Nanobody design against a bacterial DUF4258 protein

The target was a bacterial protein containing a DUF4258 domain. The site was a mostly helical patch, bordered by loops, where acidic side chains lay among small and hydrophobic ones. Every structure and binding outcome here was computed, and nothing was measured.

Target sequence: MRHKWLPATLAGIRELAAQRKVRFTPKALQALAALDLGLDQEDACGVLLDLAPGDLVKRRVSRKTGEWMYVFEPTVAGTVIYVKMVLRDDCVVISFHDEGGEGDESD

Starting nanobody, 115 residues: QVQLQESGGGLVQPGGSLRLSCAASGSTSSIRDMGWYRQPPGKQREWVATILIAGLKLYADSVKGRFAISRDNAKNTVYLQMNDLKPEDTAVYYCNARLDYGESWGQGTQVTVSS

Residues were numbered sequentially along each chain, without an antibody scheme. In the starting model, the binder's CDR2 lay against target Asp43, Val47 and Asp50, CDR3 reached from target Asp50 to Asp55, and CDR1 sat near target Arg14 and Ala52. Each step altered the binder and was compared with the working design, the best one so far.

Step 1 was Thr28Val, at a CDR1 position with no steady hold on the target. The predicted consequence was preserved binding. Valine made no lasting contact either, which probably explained the indifference, although binder Asp61 now sat near the like-charged target Asp36. The substitution was not kept.

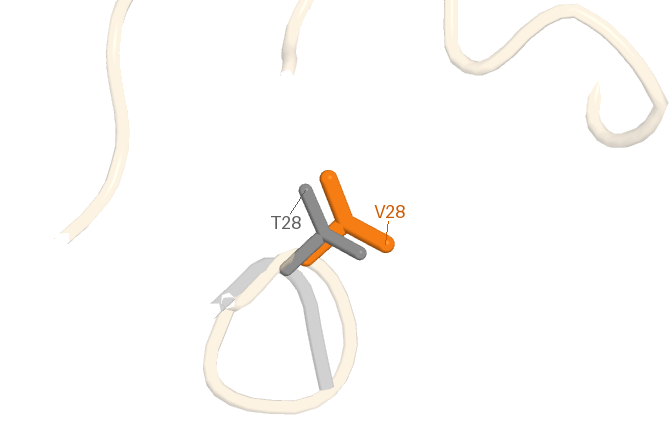
Thr28Val, with no target residue near enough to draw; close-ups show old side chains in gray, new ones in orange and target residues in blue. Each close-up shows one of several predicted models, with close polar atoms joined by dashes; the text goes by what most predictions agree on, which may be fewer bonds.

Step 2 combined Leu52Phe in CDR2 with Asp100Tyr and Tyr101Arg in CDR3. Leu52 had rested on target Val47 and Asp50. Asp100 had touched target Pro53 and formed a backbone-to-backbone hydrogen bond with target Gly54, while Tyr101 had covered target Arg2, Pro53 and Gly54. Predicted binding deteriorated sharply, and the set was dropped. The binder could no longer be placed reliably. Arg101 might have been repelled by target Arg2, but the three effects could not be separated.

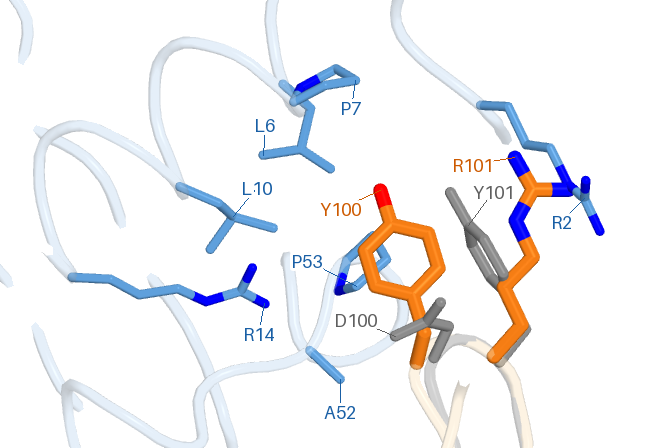
Asp100Tyr and Tyr101Arg, overlaid on the earlier pose, near target Arg2, Arg14 and Pro53.

Step 3 made Arg32Trp, Leu52Glu and Asp100Leu. Arg32 had lain on target Ala52, close to the like-charged target Arg14; Leu52 had met target Val47 and Asp50, and Asp100 target Pro53 and Gly54. Against the working design, the computed outcome was a heavy loss. No dependable complex emerged, and all three were discarded. A glutamate beside target Asp50 was one plausible liability.

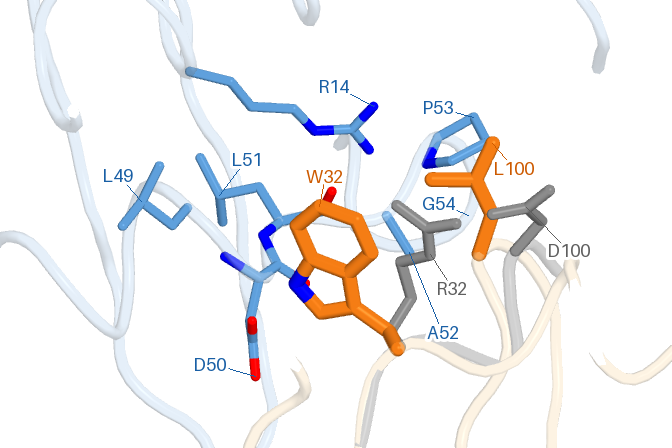
Arg32Trp and Asp100Leu, overlaid on the earlier pose, near target Arg14, Ala52 and Pro53.

Step 4 was Arg98Val. This CDR3 arginine had formed a salt bridge with target Asp55 and a hydrogen bond to the backbone of target Asp50. The substitution left a much weaker predicted binder, with an uncertain placement, so Arg98 stayed. Valine, short and nonpolar, could supply neither interaction, which was the likely cause.

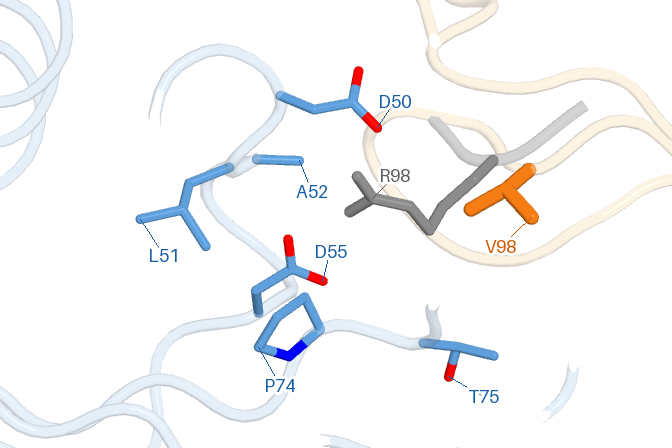
Arg98Val near target Asp50 and Asp55.

Step 5 was Asp100Asn, at the residue lying against target Pro53 and bonded to Gly54. The binder bearing it was predicted to underperform the working design by a wide margin and was set aside. Its pose was unresolved. Asparagine kept nearly the same shape and could still have made a backbone bond, so the contacts did not explain the loss. The negative charge may have mattered, perhaps by shaping CDR3 or by complementing nearby target arginines.

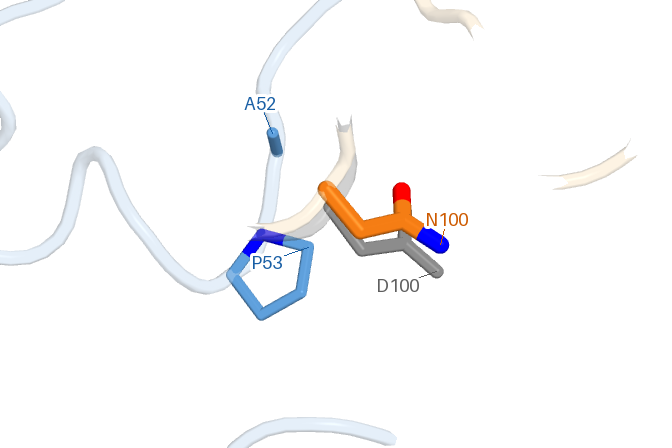
Asp100Asn near target Ala52 and Pro53.

Step 6 changed CDR2 with Leu52Phe, Ile53Ala and Ala54Ser. Leu52 had touched target Val47 and Asp50, Ile53 had leaned on target Asp50 and bonded to it through the backbone, and Ala54 had grazed target Leu49 and Asp50. Computed affinity roughly matched that of the working design, which remained in place. Phe52 kept the leucine's contacts, Ala53 kept the hydrogen bond but lost the packing, and Ser54 additionally brushed target Gly46. The loop seemed tolerant while its backbone bond survived, though gains and losses could have cancelled.

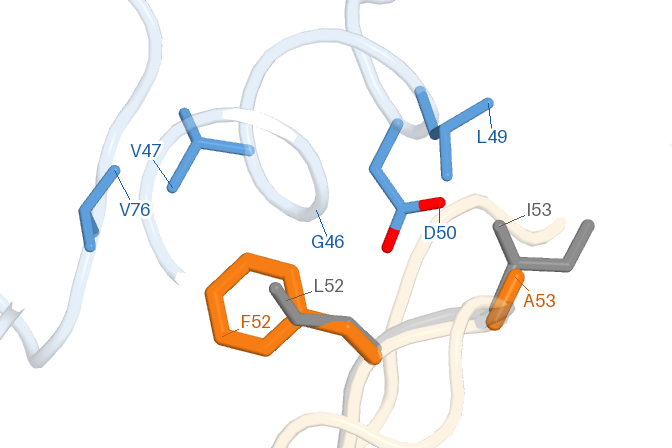
Leu52Phe and Ile53Ala near target Val47 and Asp50.

Step 7 brought together Leu56Glu, Asp100Ser and Tyr101Phe. Leu56 had rested on target Asp43, and the two CDR3 residues on the target's Pro53 and Gly54, with Tyr101 also reaching target Arg2. The predicted consequence was greatly weakened binding, and none was retained. The model gave no trustworthy arrangement. Glu56 would have faced an acidic partner, but the loss of the aspartate or the tyrosine hydroxyl could also have contributed.

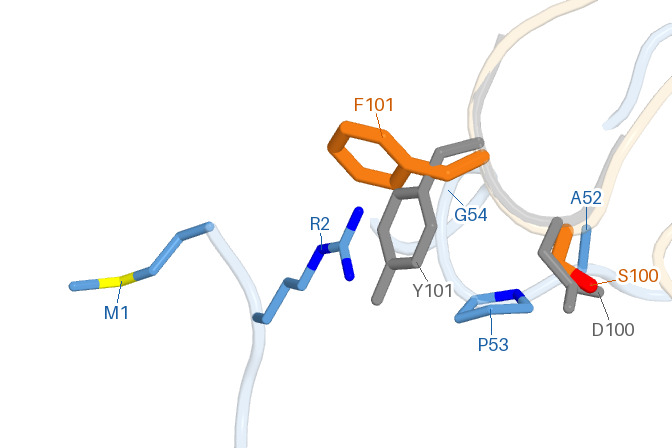
Tyr101Phe and Asp100Ser, overlaid on the earlier pose, near target Arg2, Pro53 and Gly54.

Step 8 tested Asp100Ser alone, beside target Pro53 and Gly54. Modelled binding deteriorated severely, with no settled pose, and it was rejected. This substitution was therefore enough to account for a loss like that in step 7. A small polar group apparently could not replace the carboxylate.

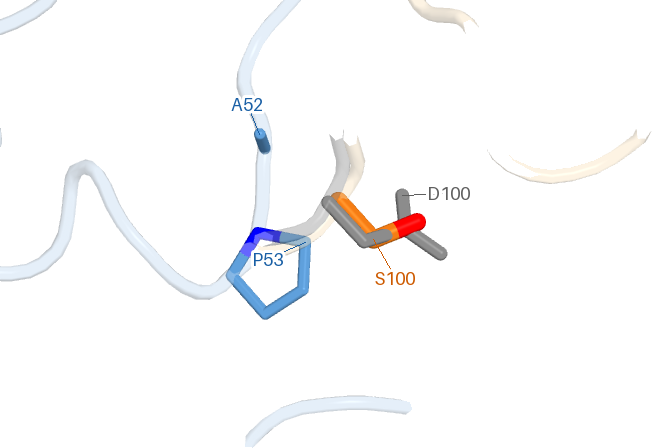
Asp100Ser, overlaid on the earlier pose, near target Ala52 and Pro53.

Step 9 was Arg98Glu, reversing the charge that had paired with target Asp55 and bonded to the target Asp50 backbone. The predicted outcome was a large loss against the working design. The complex became ill-defined, and arginine was retained. Glutamate probably added repulsion, but since neutral valine had also fared badly, the missing arginine interactions were the simpler explanation.

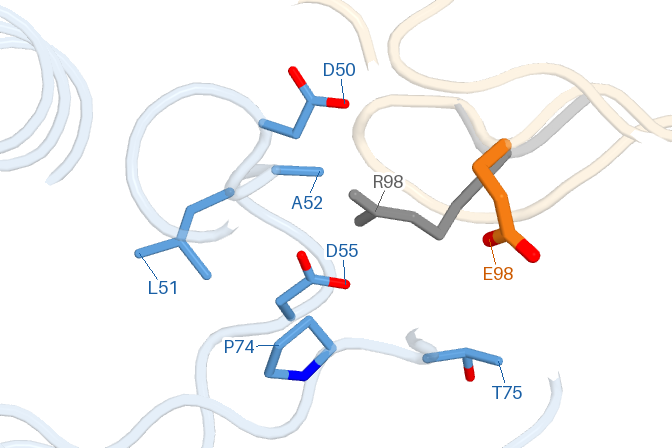
Arg98Glu, overlaid on the earlier pose, near target Asp50 and Asp55.

Step 10 was Asp100Trp, again at the contact with target Pro53 and Gly54. It produced a far weaker binder in the prediction and was not adopted. No reliable pose was found. Aromatic rings often stack well on proline, but any such benefit apparently did not make up for removing the aspartate.

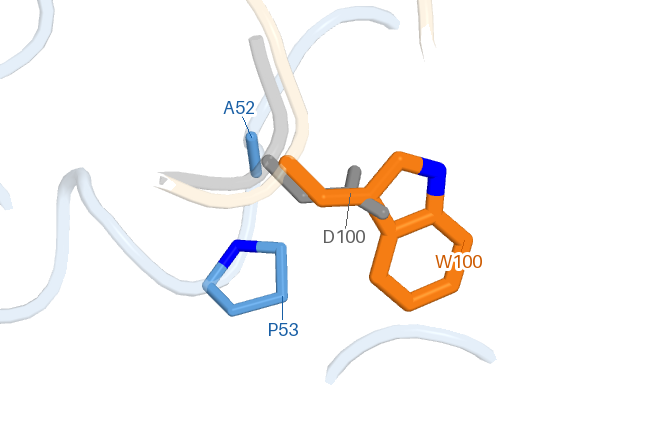
Asp100Trp near target Ala52 and Pro53.

Step 11 was Asp100Phe, replacing the same neighbour of target Pro53 and Gly54 with a smaller ring. This binder was expected to fall far short of the working design and was dropped, its placement again doubtful. Bulk alone was an unlikely cause, because serine and asparagine had done poorly too. All of them lacked the negative charge.

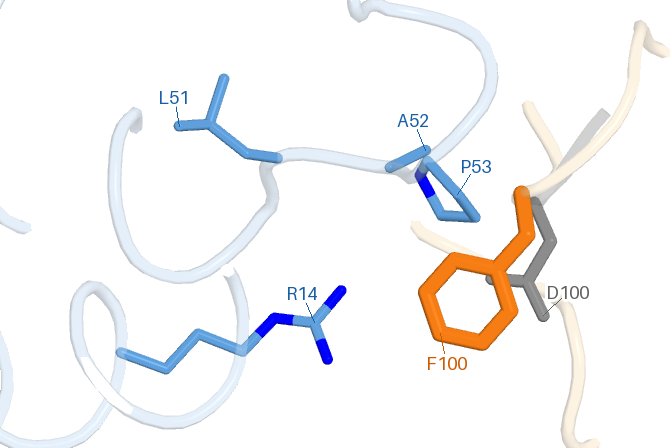
Asp100Phe, overlaid on the earlier pose, near target Arg14, Ala52 and Pro53.

Step 12 combined Thr28Val, Ala54Ser and Asp100Leu. Thr28 had no steady partner, Ala54 had skimmed target Leu49 and Asp50, and Asp100 had held target Pro53 and Gly54. Predicted affinity decreased steeply, no credible complex formed, and the set was abandoned. Asp100Leu was the main suspect, since the other two had appeared in variants with little net effect.

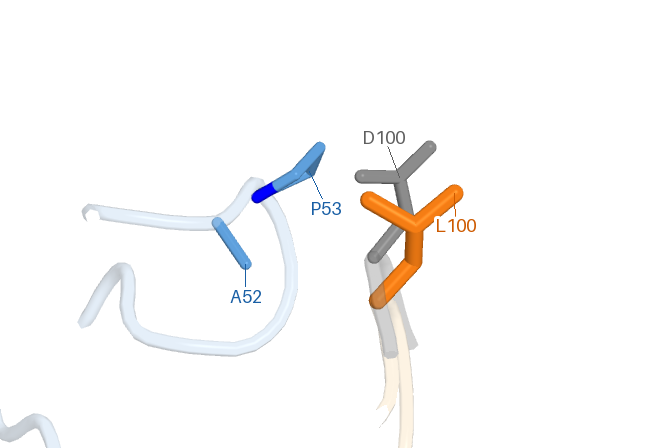
Asp100Leu near target Ala52 and Pro53.

Step 13 isolated Ala54Ser, where alanine had only light contact with target Leu49 and Asp50. The computed consequence was strengthened binding, and this became the working design. Serine retained those glancing contacts and added one with target Gly46. No new hydrogen bond appeared, so the contacts offered little explanation.

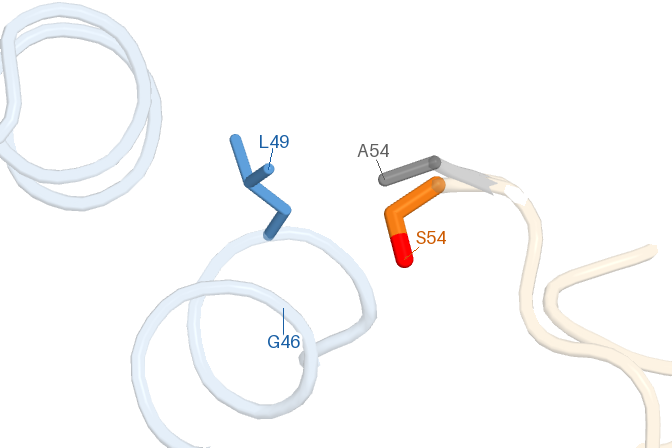
Ala54Ser near target Gly46 and Leu49.

Step 14 made Asp33Ser, Leu52Phe and Ile53Leu. Asp33 had sat close to the like-charged target Asp50, Leu52 had touched target Val47 and Asp50, and Ile53 had both packing and a backbone bond with target Asp50. Predicted binding improved, and all three were carried forward. Ser33 had no steady contact, Phe52 lay on target Asp50 alone, and Leu53 kept the backbone bond. Binder Arg32 gained a salt bridge to target Asp50, while binder Ser54 gained a backbone bond to it and settled against target Leu49. Removing the repulsion plausibly let the loops close around that aspartate, though no substitution could be credited individually.

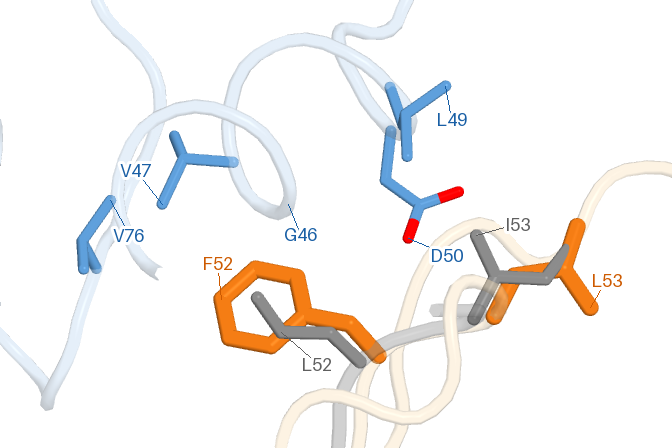
Leu52Phe and Ile53Leu near target Val47, Leu49 and Asp50.

Step 15 was Tyr101Leu, removing the ring that had spanned target Arg2, Pro53 and Gly54. Compared with the new working design, the modelled outcome was a major loss, so tyrosine stayed. The binder's position became uncertain. Leucine probably lacked the reach and flat face needed to cover both the proline and the arginine.

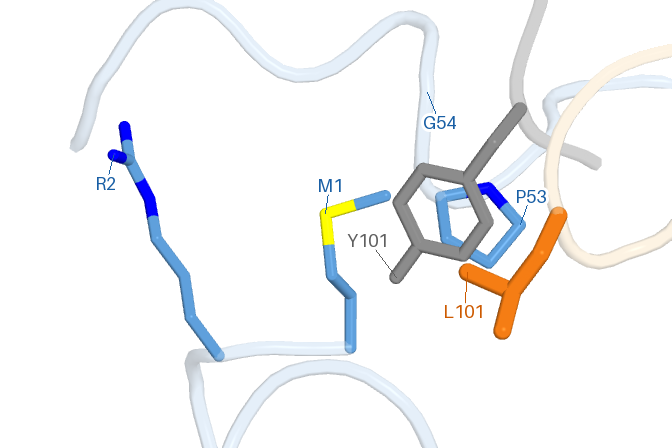
Tyr101Leu near target Arg2, Pro53 and Gly54.

Step 16 combined Leu53Ala, Leu56Phe and Tyr101Asp. Leu53 had bonded to target Asp50 through its backbone, Leu56 had touched target Asp43, and Tyr101 target Arg2, Pro53 and Gly54. These left a much weaker predicted binder, without a dependable pose, and were discarded. Losing the tyrosine was a likely cause given step 15, and Ala53 had been tolerated in step 6, but the effect of Phe56 remained unknown.

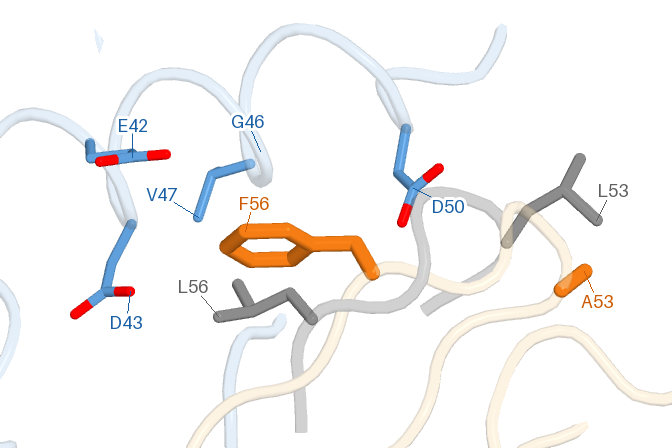
Leu56Phe and Leu53Ala near target Asp43, Gly46 and Asp50.

Step 17 was Ser54Ala, restoring the original residue. Serine had by then been resting on target Leu49 and bonding to target Asp50 through both backbone and side chain. The binder bearing alanine was predicted to outperform the working design and replaced it. Ala54 kept the packing and the backbone bond, giving up only the hydroxyl's bond. Since serine had been favored in step 13, the preference seemed to depend on its neighbours: with the loop now closer to target Leu49, a methyl group may have fitted better.

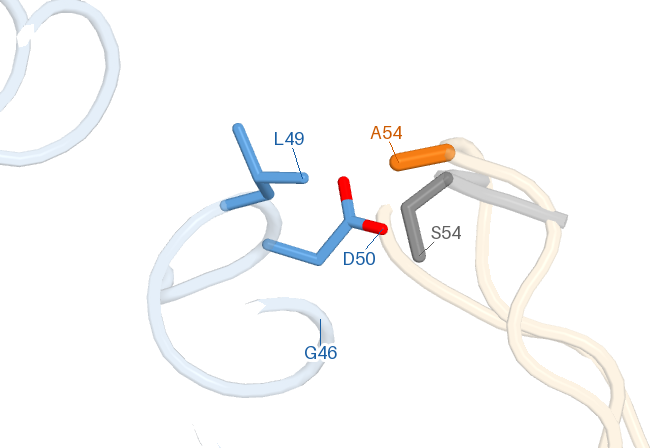
Ser54Ala near target Gly46, Leu49 and Asp50.

Step 18 made Phe52Thr, Leu53Asp and Leu56Ile. Phe52 had lain on target Asp50, Leu53 had bonded to it through the backbone, and Leu56 had covered target Asp43 and Gly46. Computed affinity decreased greatly, and the set was not kept. Thr52 still touched target Asp50, but Asp53 lost the hydrogen bond, Ile56 merely grazed target Gly46, and the salt bridge from binder Arg32 disappeared. An acid beside target Asp50 probably disturbed that network, although poorer packing could have shared the blame.

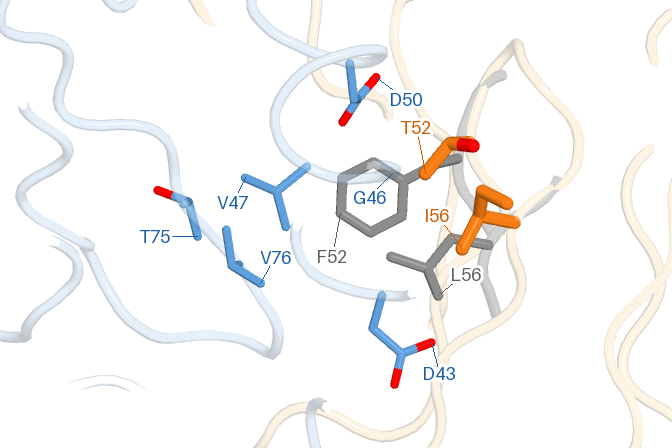
Leu56Ile and Phe52Thr near target Asp43, Gly46 and Asp50.

The best design overall came from step 17 and differed from the start by Asp33Ser, Leu52Phe and Ile53Leu. It was predicted to bind far better than the starting nanobody, with a confidently modelled interface.

Final sequence: QVQLQESGGGLVQPGGSLRLSCAASGSTSSIRSMGWYRQPPGKQREWVATIFLAGLKLYADSVKGRFAISRDNAKNTVYLQMNDLKPEDTAVYYCNARLDYGESWGQGTQVTVSS

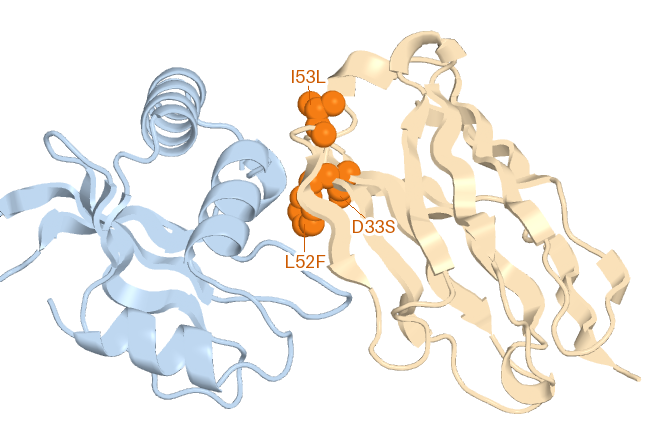
The final complex, with the target in pale blue, the binder in pale orange and side chains that differ from the start as orange spheres.

The predictions favored a binder organized around target Asp50, with a salt bridge from Arg32, backbone hydrogen bonds from positions 53 and 54, and Phe52 lying against it. In that setting, position 54 was best as alanine, next to target Leu49. Binder Leu56 covered target Asp43 and Gly46, while framework Trp47 and Leu58 supplied hydrophobic contact with target Ala77, Gly78 and Leu39, though those two were never varied.

In CDR3, the predictions favored a long cationic Arg98 for target Asp55, aspartate at 100 beside target Pro53, and tyrosine at 101 across target Arg2, Pro53 and Gly54. Every variant that replaced one of these three was predicted to bind far worse. The other thing to avoid appeared to be acidic side chains at binder positions 33, 52, 53 and 56, facing the target's Asp43 and Asp50, although that evidence came only from combined substitutions.